# Designing a Minibinder against a DUF2262 Domain-Containing Protein from Planctomycetia

The target was a DUF2262 domain-containing protein from Planctomycetia.

Target sequence: MSSNLTLTVRGHTVRVLDGHYTSEGKPTSAAEQFAEKIIAKLPTIKKFATQQLLETFNDVWAEDEVDELTPEQFAANLTSPKIVLADELGAASIYFSDSDMFGGHLIDVWINKGKIADASLQG

Starting binder sequence: MKRLTRKQLRSLLREAQEAAKAARAARGENTAPKSVEEILEFLEENDPPKAVRLRAAYRRIKRER

Predicted starting complex, target first:
């Protein structure tokens, strides 16, 4: 059963899975610090997702050349980030709405050992 | 022997992407291919003649853009 425990960090909601609780049922200081690091890196996280997915959008989903996006336009469509800290310290998913770029999939950027590891289409 | 247009290529790639997503879902995975290369890899395993045709068309169309 996943926990519904959340943090609000710099205006972002961060969901915290069970491995990040104190004995008092609160998020650990390490979880809060990791969430702050992720939020500070959101522009880099969006850039990575753009690097991974833009070509597919422009080649497969854009109807015509006039519908192709620049990297900046693609990144602007990555909205409403939902941050989920995984049980392992230093691991997290950041989910973005795709703004219908890929038919309504979620875009998942995976952090592992504090580093951006992958971007995937979930859905 | 008719060459694929960009529109036809996109339609076939989207169809293949959905088929790959369905195959992954049957294995319990909740992802879709995120790149043309992953779509073509799925086709290479499932419909090799189509994979050859779409890869050739994709390479040609990328060169022309």
């Amino acid at each position: 059963m996943s926990s519904n425990l959340t943090l609000t960090v710099r205006g972002h909601t961060v969901r915290v899975l069970d491995g990040h609780y104190t004995s008092e049922g609160k998020p650990t200081s390490a979880a809060e610090q990791f969430a702050e690091k992720i939020i500070a890196k959101l522009p880099t996280i969006k850039k990575f997702a753009t690097q991974q997915l833009l070509e597919t959008f422009n080649d497969v989903w854009a109807e015509d050349e006039v519908d192709e996006l620049t990297p900046e336009q693609f990144a602007a469509n990555l909205t409403s980030p939902k941050i989920v800290l995984a049980d392992e310290l230093g691991a997290a998913s950041i989910y973005f709405s795709d703004s219908d770029m890929f038919g309504g999939h979620l875009i998942d950027v995976w952090i592992n050992k504090g580093k951006i590891a992958d971007a995937s289409l979930q859905g | 022997m008719k060459r694929l247009t960009r529109k036809q290529l996109r339609s076939l790639l989207r169809e293949a992407q959905e088929a790959a997503k369905a195959a992954r879902a049957a294995r319990g995975e909740n992802t879709a291919p995120k790149s043309v290369e992953e779509i073509l890899e799925f086709l290479e395993e499932n419909d090799p003649p189509k994979a050859v045709r779409l890869r050739a068309a994709y390479r040609r169309i990328k060169r022309e853009r």

All structures and all effects on binding described here were computed by a model, not measured.

1. The first step combined the mutations L13W/Q17V in the binder's first helix. Leu13 had packed on the target's Val60, while Gln17 had packed on the target's Trp61 and hydrogen-bonded to it. The L13W/Q17V variant was predicted to bind the target about as well as the starting design, which remained the baseline. Trp13 still packed on Val60, but Val17 made only slight contact with Trp61. The larger aromatic surface at 13 may have offset the loss at 17, though the pair was not separated.

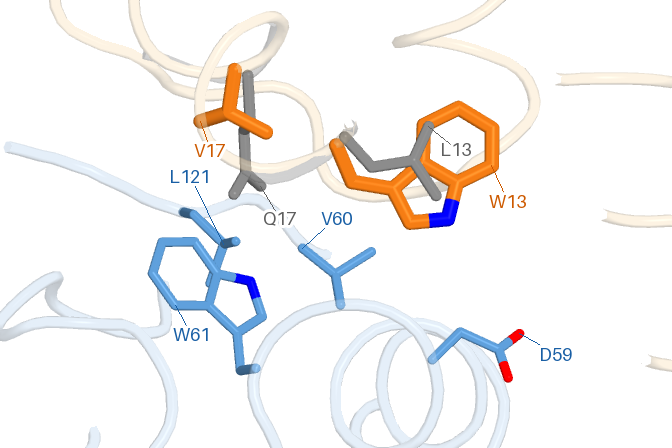
Close-up of L13W/Q17V near target residues Asp59, Val60, Trp61 and Leu121, with old side chains in gray, new ones in orange and target residues in blue. Here and below, any dashes link polar atoms that lie close in one sampled model; the description keeps to bonds found in a majority of the models.

2. The second step made R10K/A56E. Arg10, in helix 1, had packed on the target's Asp59, Val60, Ala62 and Glu63 and hydrogen-bonded to the backbone of the last two. Ala56, in helix 3, had no steady contact with the target. With R10K/A56E, the complex was expected to form more readily, so both mutations entered the baseline. Lys10 kept its packing on Asp59 and Val60 and hydrogen-bonded to the backbone of Asn58 and Ala62. Glu56 still touched nothing steadily. The contacts do not explain the gain, since Lys10 made no more of them than Arg10 had.

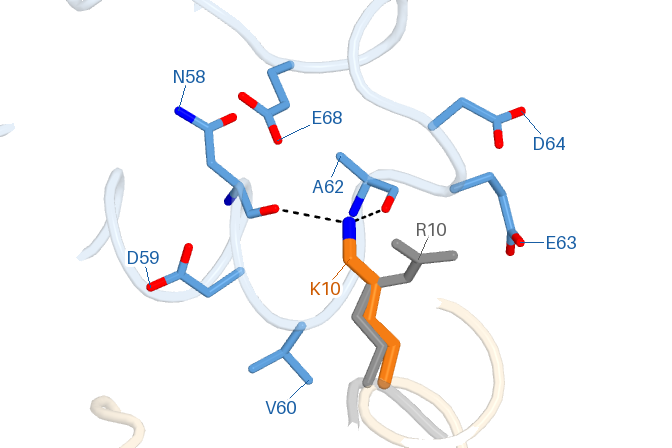
Close-up of R10K near target residues Asn58, Asp59, Val60, Ala62, Glu63, Asp64 and Glu68.

3. The third step made R14L/K34Y. Arg14, in helix 1, had hydrogen-bonded to the backbone of the target's Val60 and packed on Val60 and Trp61. Lys34, in the loop after that helix, had formed a salt bridge with Asp118, hydrogen bonds to Gln52 and to the backbone of Ala119, and packing on Leu53, while its own backbone hydrogen-bonded to Thr56. Following R14L/K34Y, the complex was predicted to be far less stable, and the baseline stood. The model could not place the variant reliably, so its new contacts are unknown. A likely reason is that leucine cannot hydrogen-bond through its side chain and tyrosine has no positive charge to offer Asp118.

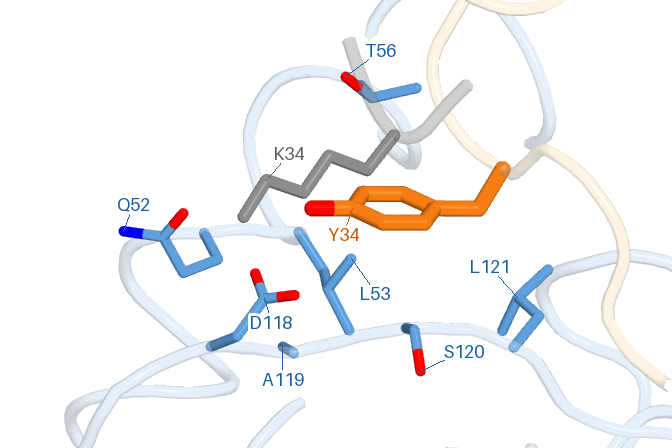
Close-up of K34Y near target residues Gln52, Leu53, Thr56, Asp118, Ala119, Ser120 and Leu121.

4. The fourth step made R14Q/Q17L, changing two helix 1 residues that both packed on the target's Trp61. Arg14 also hydrogen-bonded to the backbone of Val60, and Gln17 to Trp61 itself. The model's best guess was that R14Q/Q17L weakened binding, and the baseline was kept. Gln14 retained the bond to Val60 but lost its packing, while Leu17 kept packing on Trp61 without the hydrogen bond. The binder's Arg6 gained hydrogen bonds to the backbone of Asn58 and Glu63, evidently without making up the difference. Glutamine's shorter side chain may have been part of the cost.

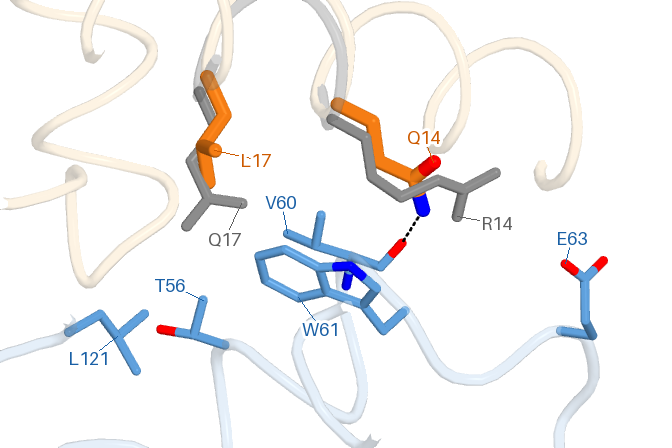
Close-up of R14Q/Q17L near target residues Thr56, Val60, Trp61, Glu63 and Leu121.

5. The fifth step made R14M/K34H, returning to the arginine that held Val60 and Trp61 and the lysine that paired with Asp118 and bonded to Gln52 and Ala119. R14M/K34H greatly weakened the predicted binding, and the baseline did not change. Again the model settled on no trustworthy arrangement, so the new contacts cannot be read. The likely cause resembles that of step 3: methionine is uncharged, and histidine is mostly uncharged near neutral pH.

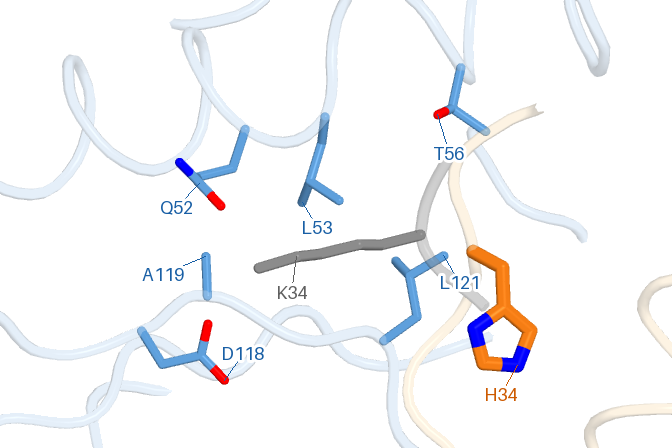
Close-up of K34H, with the variant laid onto the earlier design's pose, near target residues Gln52, Leu53, Thr56, Asp118, Ala119 and Leu121.

6. The sixth step made T31E/A32P in the loop. Thr31 had made slight contact with the target's Ser120, Leu121 and Gln122, and Ala32 had shared a backbone-to-backbone hydrogen bond with Leu121. The T31E/A32P variant was predicted to bind the target much worse, and the baseline held. Its position on the target was too uncertain to show what replaced those contacts. Proline restricts the backbone and may have disturbed the pairing with Leu121, but the share due to Glu31 is unknown.

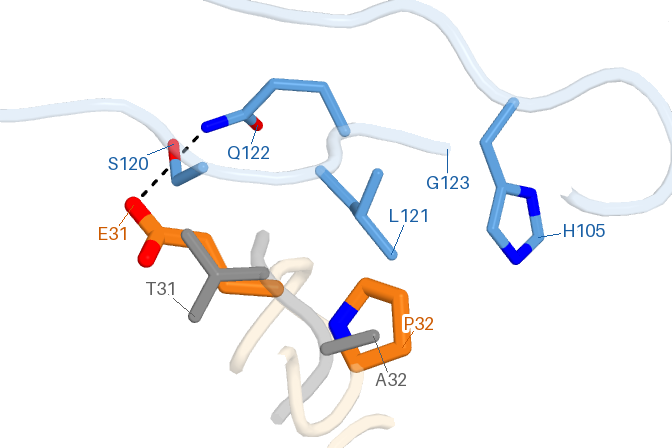
Close-up of T31E/A32P near target residues His105, Ser120, Leu121, Gln122 and Gly123.

7. The seventh step made N30Y/K34N, also in the loop. Asn30 had lightly touched the target's Leu121, Gln122 and Gly123, while Lys34 had its salt bridge with Asp118 and its bonds to Gln52, Thr56 and Ala119. With N30Y/K34N, the complex was expected to form less readily, so the baseline was retained. Tyr30 touched the same residues just as lightly. Asn34 packed on Leu53 and Leu121 and kept the hydrogen bonds involving Thr56 and Ala119, but lost those to Gln52 and Asp118. The missing positive charge opposite Asp118 probably mattered.

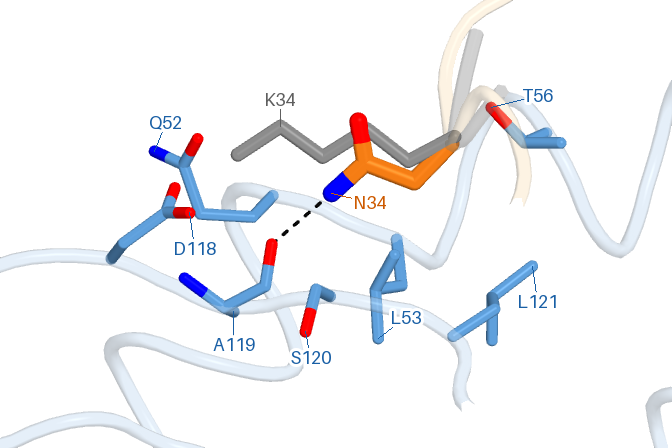
Close-up of K34N near target residues Gln52, Leu53, Thr56, Asp118, Ala119, Ser120 and Leu121.

8. The eighth step made E18A/K21A, at the end of helix 1 nearest the target's His105. Glu18 had made slight contact with His105, and Lys21 had packed on it and hydrogen-bonded to it. Following E18A/K21A, the complex was predicted to be more stable, and both alanines joined the baseline. Ala18 had no steady contact and Ala21 only a slight one with His105. In the loop, however, Asn30 now hydrogen-bonded to Gln122 and to the backbone of Gly123, and Ala32 packed on His105. These gains may have outweighed the lost bond.

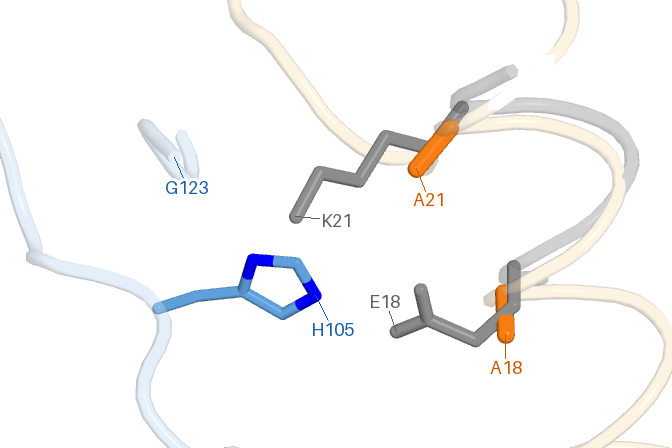
Close-up of E18A/K21A near target residues His105 and Gly123.

9. The ninth step made R14E/K62R. Arg14 had its backbone bond to the target's Val60 and its packing on Val60 and Trp61; Lys62, in helix 3, had salt bridges with Glu55 and Asp59. The model's best guess was that R14E/K62R weakened binding severely, and the baseline stayed put. No dependable pose emerged, so the new contacts are unknown. Because K62R preserved its charge, the negative charge placed at 14, near the target's acidic Glu63, is the likelier culprit, although the two mutations were not tested apart.

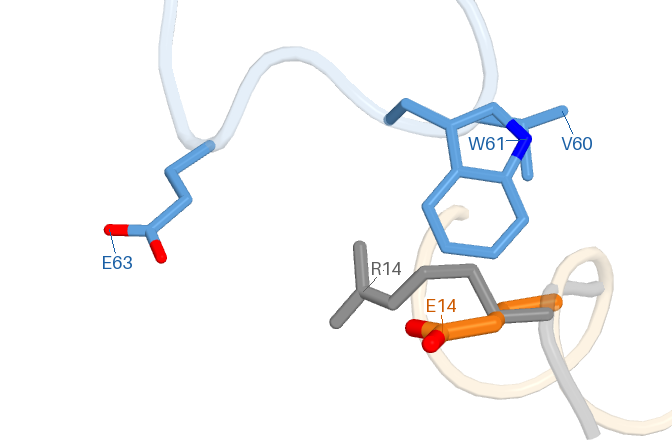
Close-up of R14E near target residues Val60, Trp61 and Glu63.

10. The tenth step made K10R/N30Y. Lys10 had packed on the target's Asp59 and Val60 and hydrogen-bonded to the backbone of Asn58 and Ala62. Asn30 had hydrogen-bonded to Gln122 and, through both side chain and backbone, to Gly123. K10R/N30Y weakened the predicted binding, and the baseline was unchanged. Arg10 actually gained contacts, including a salt bridge with Glu68, and Arg6 gained one with Glu65. Tyr30 kept only the backbone pairing with Gly123, so losing asparagine's polar contacts may have been costly.

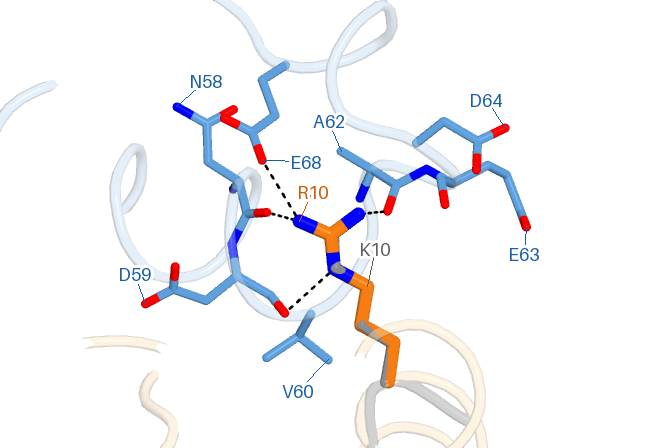
Close-up of K10R near target residues Asn58, Asp59, Val60, Ala62, Glu63, Asp64 and Glu68.

11. The eleventh step made R14K/P33F. Arg14 still bonded to the backbone of the target's Val60 and packed on Val60 and Trp61, and Pro33, in the loop, lightly touched Leu121. The R14K/P33F variant was predicted to bind the target much worse, leaving the baseline in place. Lys14 packed on Trp61 and formed a salt bridge with Glu63, but lost its contacts with Val60. Phe33 made only slight contact with Thr56 and Leu121. Elsewhere, Gln17 lost its bond to Trp61, and Asn30 lost its bond to Gln122 and its backbone pairing with Gly123. Positive charge at 14 was apparently not sufficient by itself.

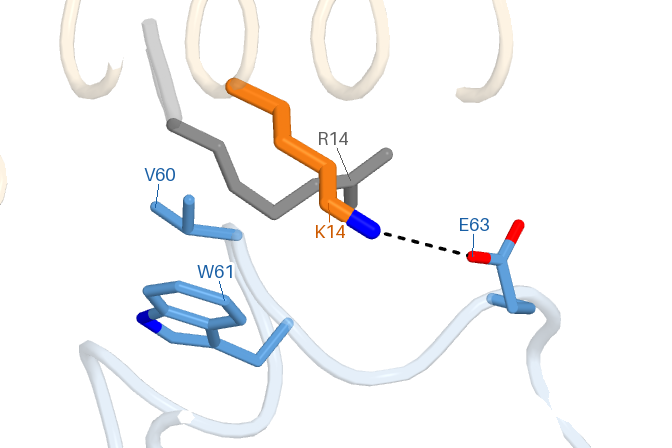
Close-up of R14K near target residues Val60, Trp61 and Glu63.

12. The twelfth step made V36M/R65G. Val36, in helix 2, had lightly touched the target's Thr56, Asp59 and Val60. The binder's Arg65, at its C-terminal end, had packed on the target's Glu65 and formed salt bridges with Glu65 and Glu68. With V36M/R65G, the complex was expected to form far less readily, so the baseline remained. Met36 touched the same three residues as lightly as before, whereas Gly65 had no steady contact. Loss of the positive charge facing two glutamates is the likelier reason.

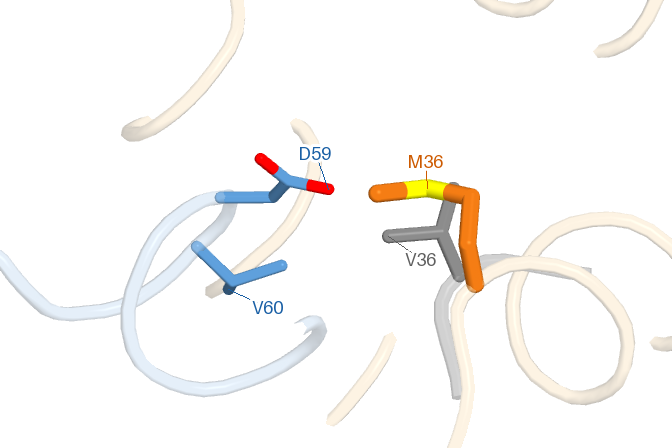
Close-up of V36M near target residues Asp59 and Val60.

13. The thirteenth step made A21V/N30F. Ala21 had lightly touched the target's His105, and Asn30 had its hydrogen bonds to Gln122 and Gly123. Following A21V/N30F, the complex was predicted to be less stable, and the baseline was kept. Val21 still only grazed His105. Phe30 kept the backbone pairing with Gly123 but lost both side-chain bonds, Ala32 gained packing on Leu121, and Gln17 lost its bond to Trp61. Phenylalanine's side chain cannot hydrogen-bond as asparagine's does, which probably contributed.

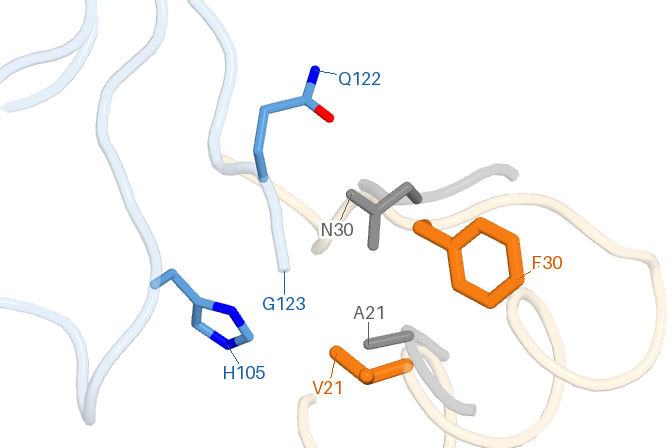
Close-up of A21V/N30F near target residues His105, Gln122 and Gly123.

14. The fourteenth step made A32V/R65Q. Ala32 had packed on the target's His105 and paired backbone to backbone with Leu121; the binder's Arg65 had salt bridges with Glu65 and Glu68. The model's best guess was that A32V/R65Q weakened binding severely, and the baseline stood. Val32 kept both contacts and added packing on Leu121, but Gln65 only lightly touched Glu68. The lost charge at 65 was probably a large part of the cost.

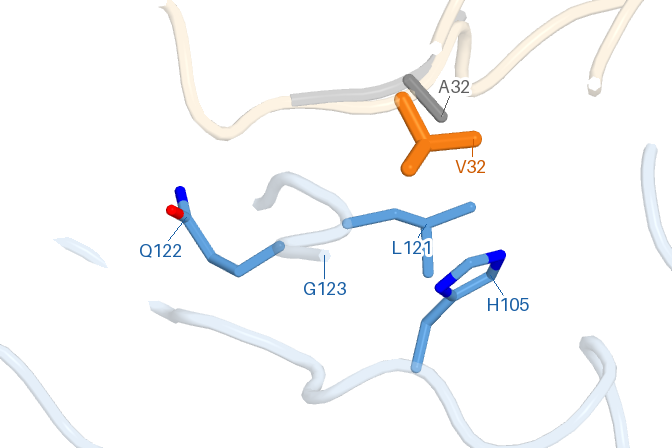
Close-up of A32V near target residues His105, Leu121, Gln122 and Gly123.

15. The fifteenth step made K7R/Q17M in helix 1. Lys7 had lightly touched the target's Glu63, and Gln17 had packed on Trp61 and hydrogen-bonded to it. K7R/Q17M improved the predicted binding, and both mutations were carried forward. Arg7 formed a salt bridge with Asp64, while Met17 kept packing on Trp61 without the hydrogen bond. The new pairing of opposite charges probably helped, though the mutations were not separated.

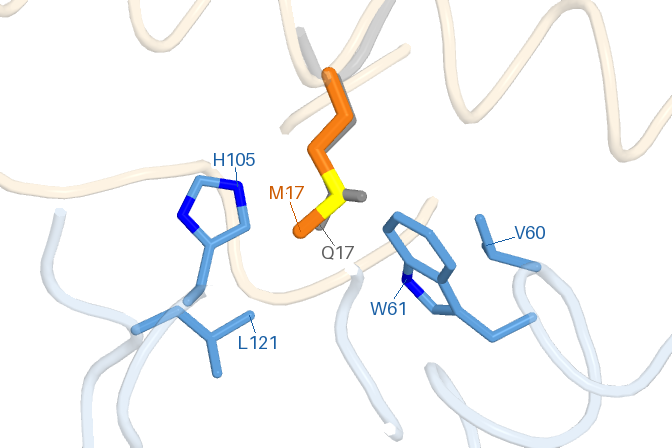
Close-up of Q17M near target residues Val60, Trp61, His105 and Leu121.

16. The sixteenth step made M1L/A32V. Met1 had no steady contact with the target, and Ala32 had its packing on His105 and its backbone pairing with Leu121. The M1L/A32V variant was predicted to bind the target worse, so the baseline was not replaced. Leu1 also touched nothing steadily. Val32 again added packing on Leu121, but Asn30 lost its side-chain bond to the backbone of Gly123. The bulkier side chain at 32 probably cost more than its extra contact returned.

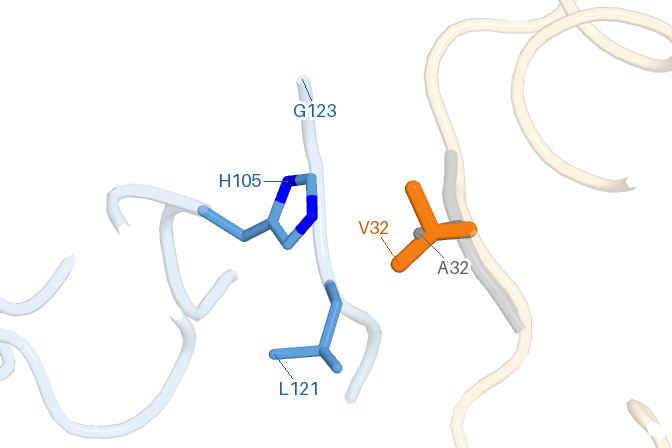
Close-up of A32V near target residues His105, Leu121 and Gly123.

The best design overall was therefore the one from step 15, carrying K7R/R10K/Q17M/E18A/K21A/A56E. It was predicted to bind far better than the starting design.

Best design sequence: MKRLTRRQLKSLLREAMAAAAAARAARGENTAPKSVEEILEFLEENDPPKAVRLREAYRRIKRER

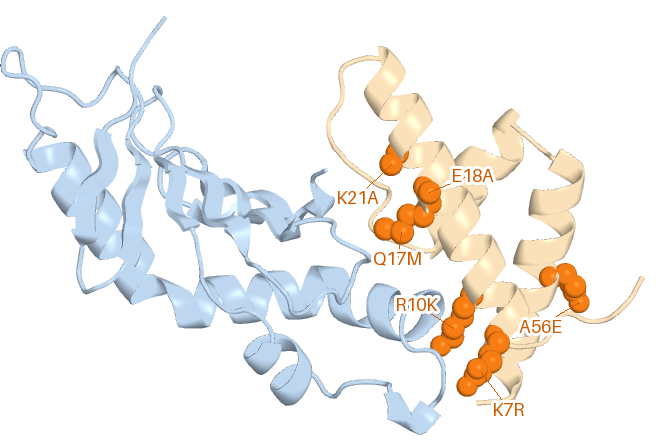
The whole final complex, with the target in pale blue, the binder in pale orange and the side chains that differ from the start as orange spheres.

## What this target wants from a binder

The predictions favor a positively charged first helix against the target's acidic stretch. Arg14 is the clearest case: leucine, glutamine, methionine, glutamate and lysine all fared worse there, though always alongside another mutation. The position seems to need arginine's reach to Val60 and Trp61 as well as its charge. Lysine at 10 and arginine at 7 appeared in improved designs, and position 17 should offer Trp61 a side chain to pack against, with methionine the best supported.

In the loop, position 34 favors lysine, which meets Asp118 while bonding to its neighbors; tyrosine, histidine and asparagine all accompanied losses. Position 30 favors asparagine over large aromatics, and position 32 favors small alanine over valine or proline. At the C-terminal end, Arg65 should keep its charge opposite Glu65 and Glu68. Near His105, alanines at 18 and 21 were preferred to the original charged pair.

The things to avoid are negative or uncharged side chains at 14, loss of charge at 34 or 65, and bulk at 32. More contacts did not always mean better predicted binding, and because the mutations came in pairs, most of these preferences remain inferences.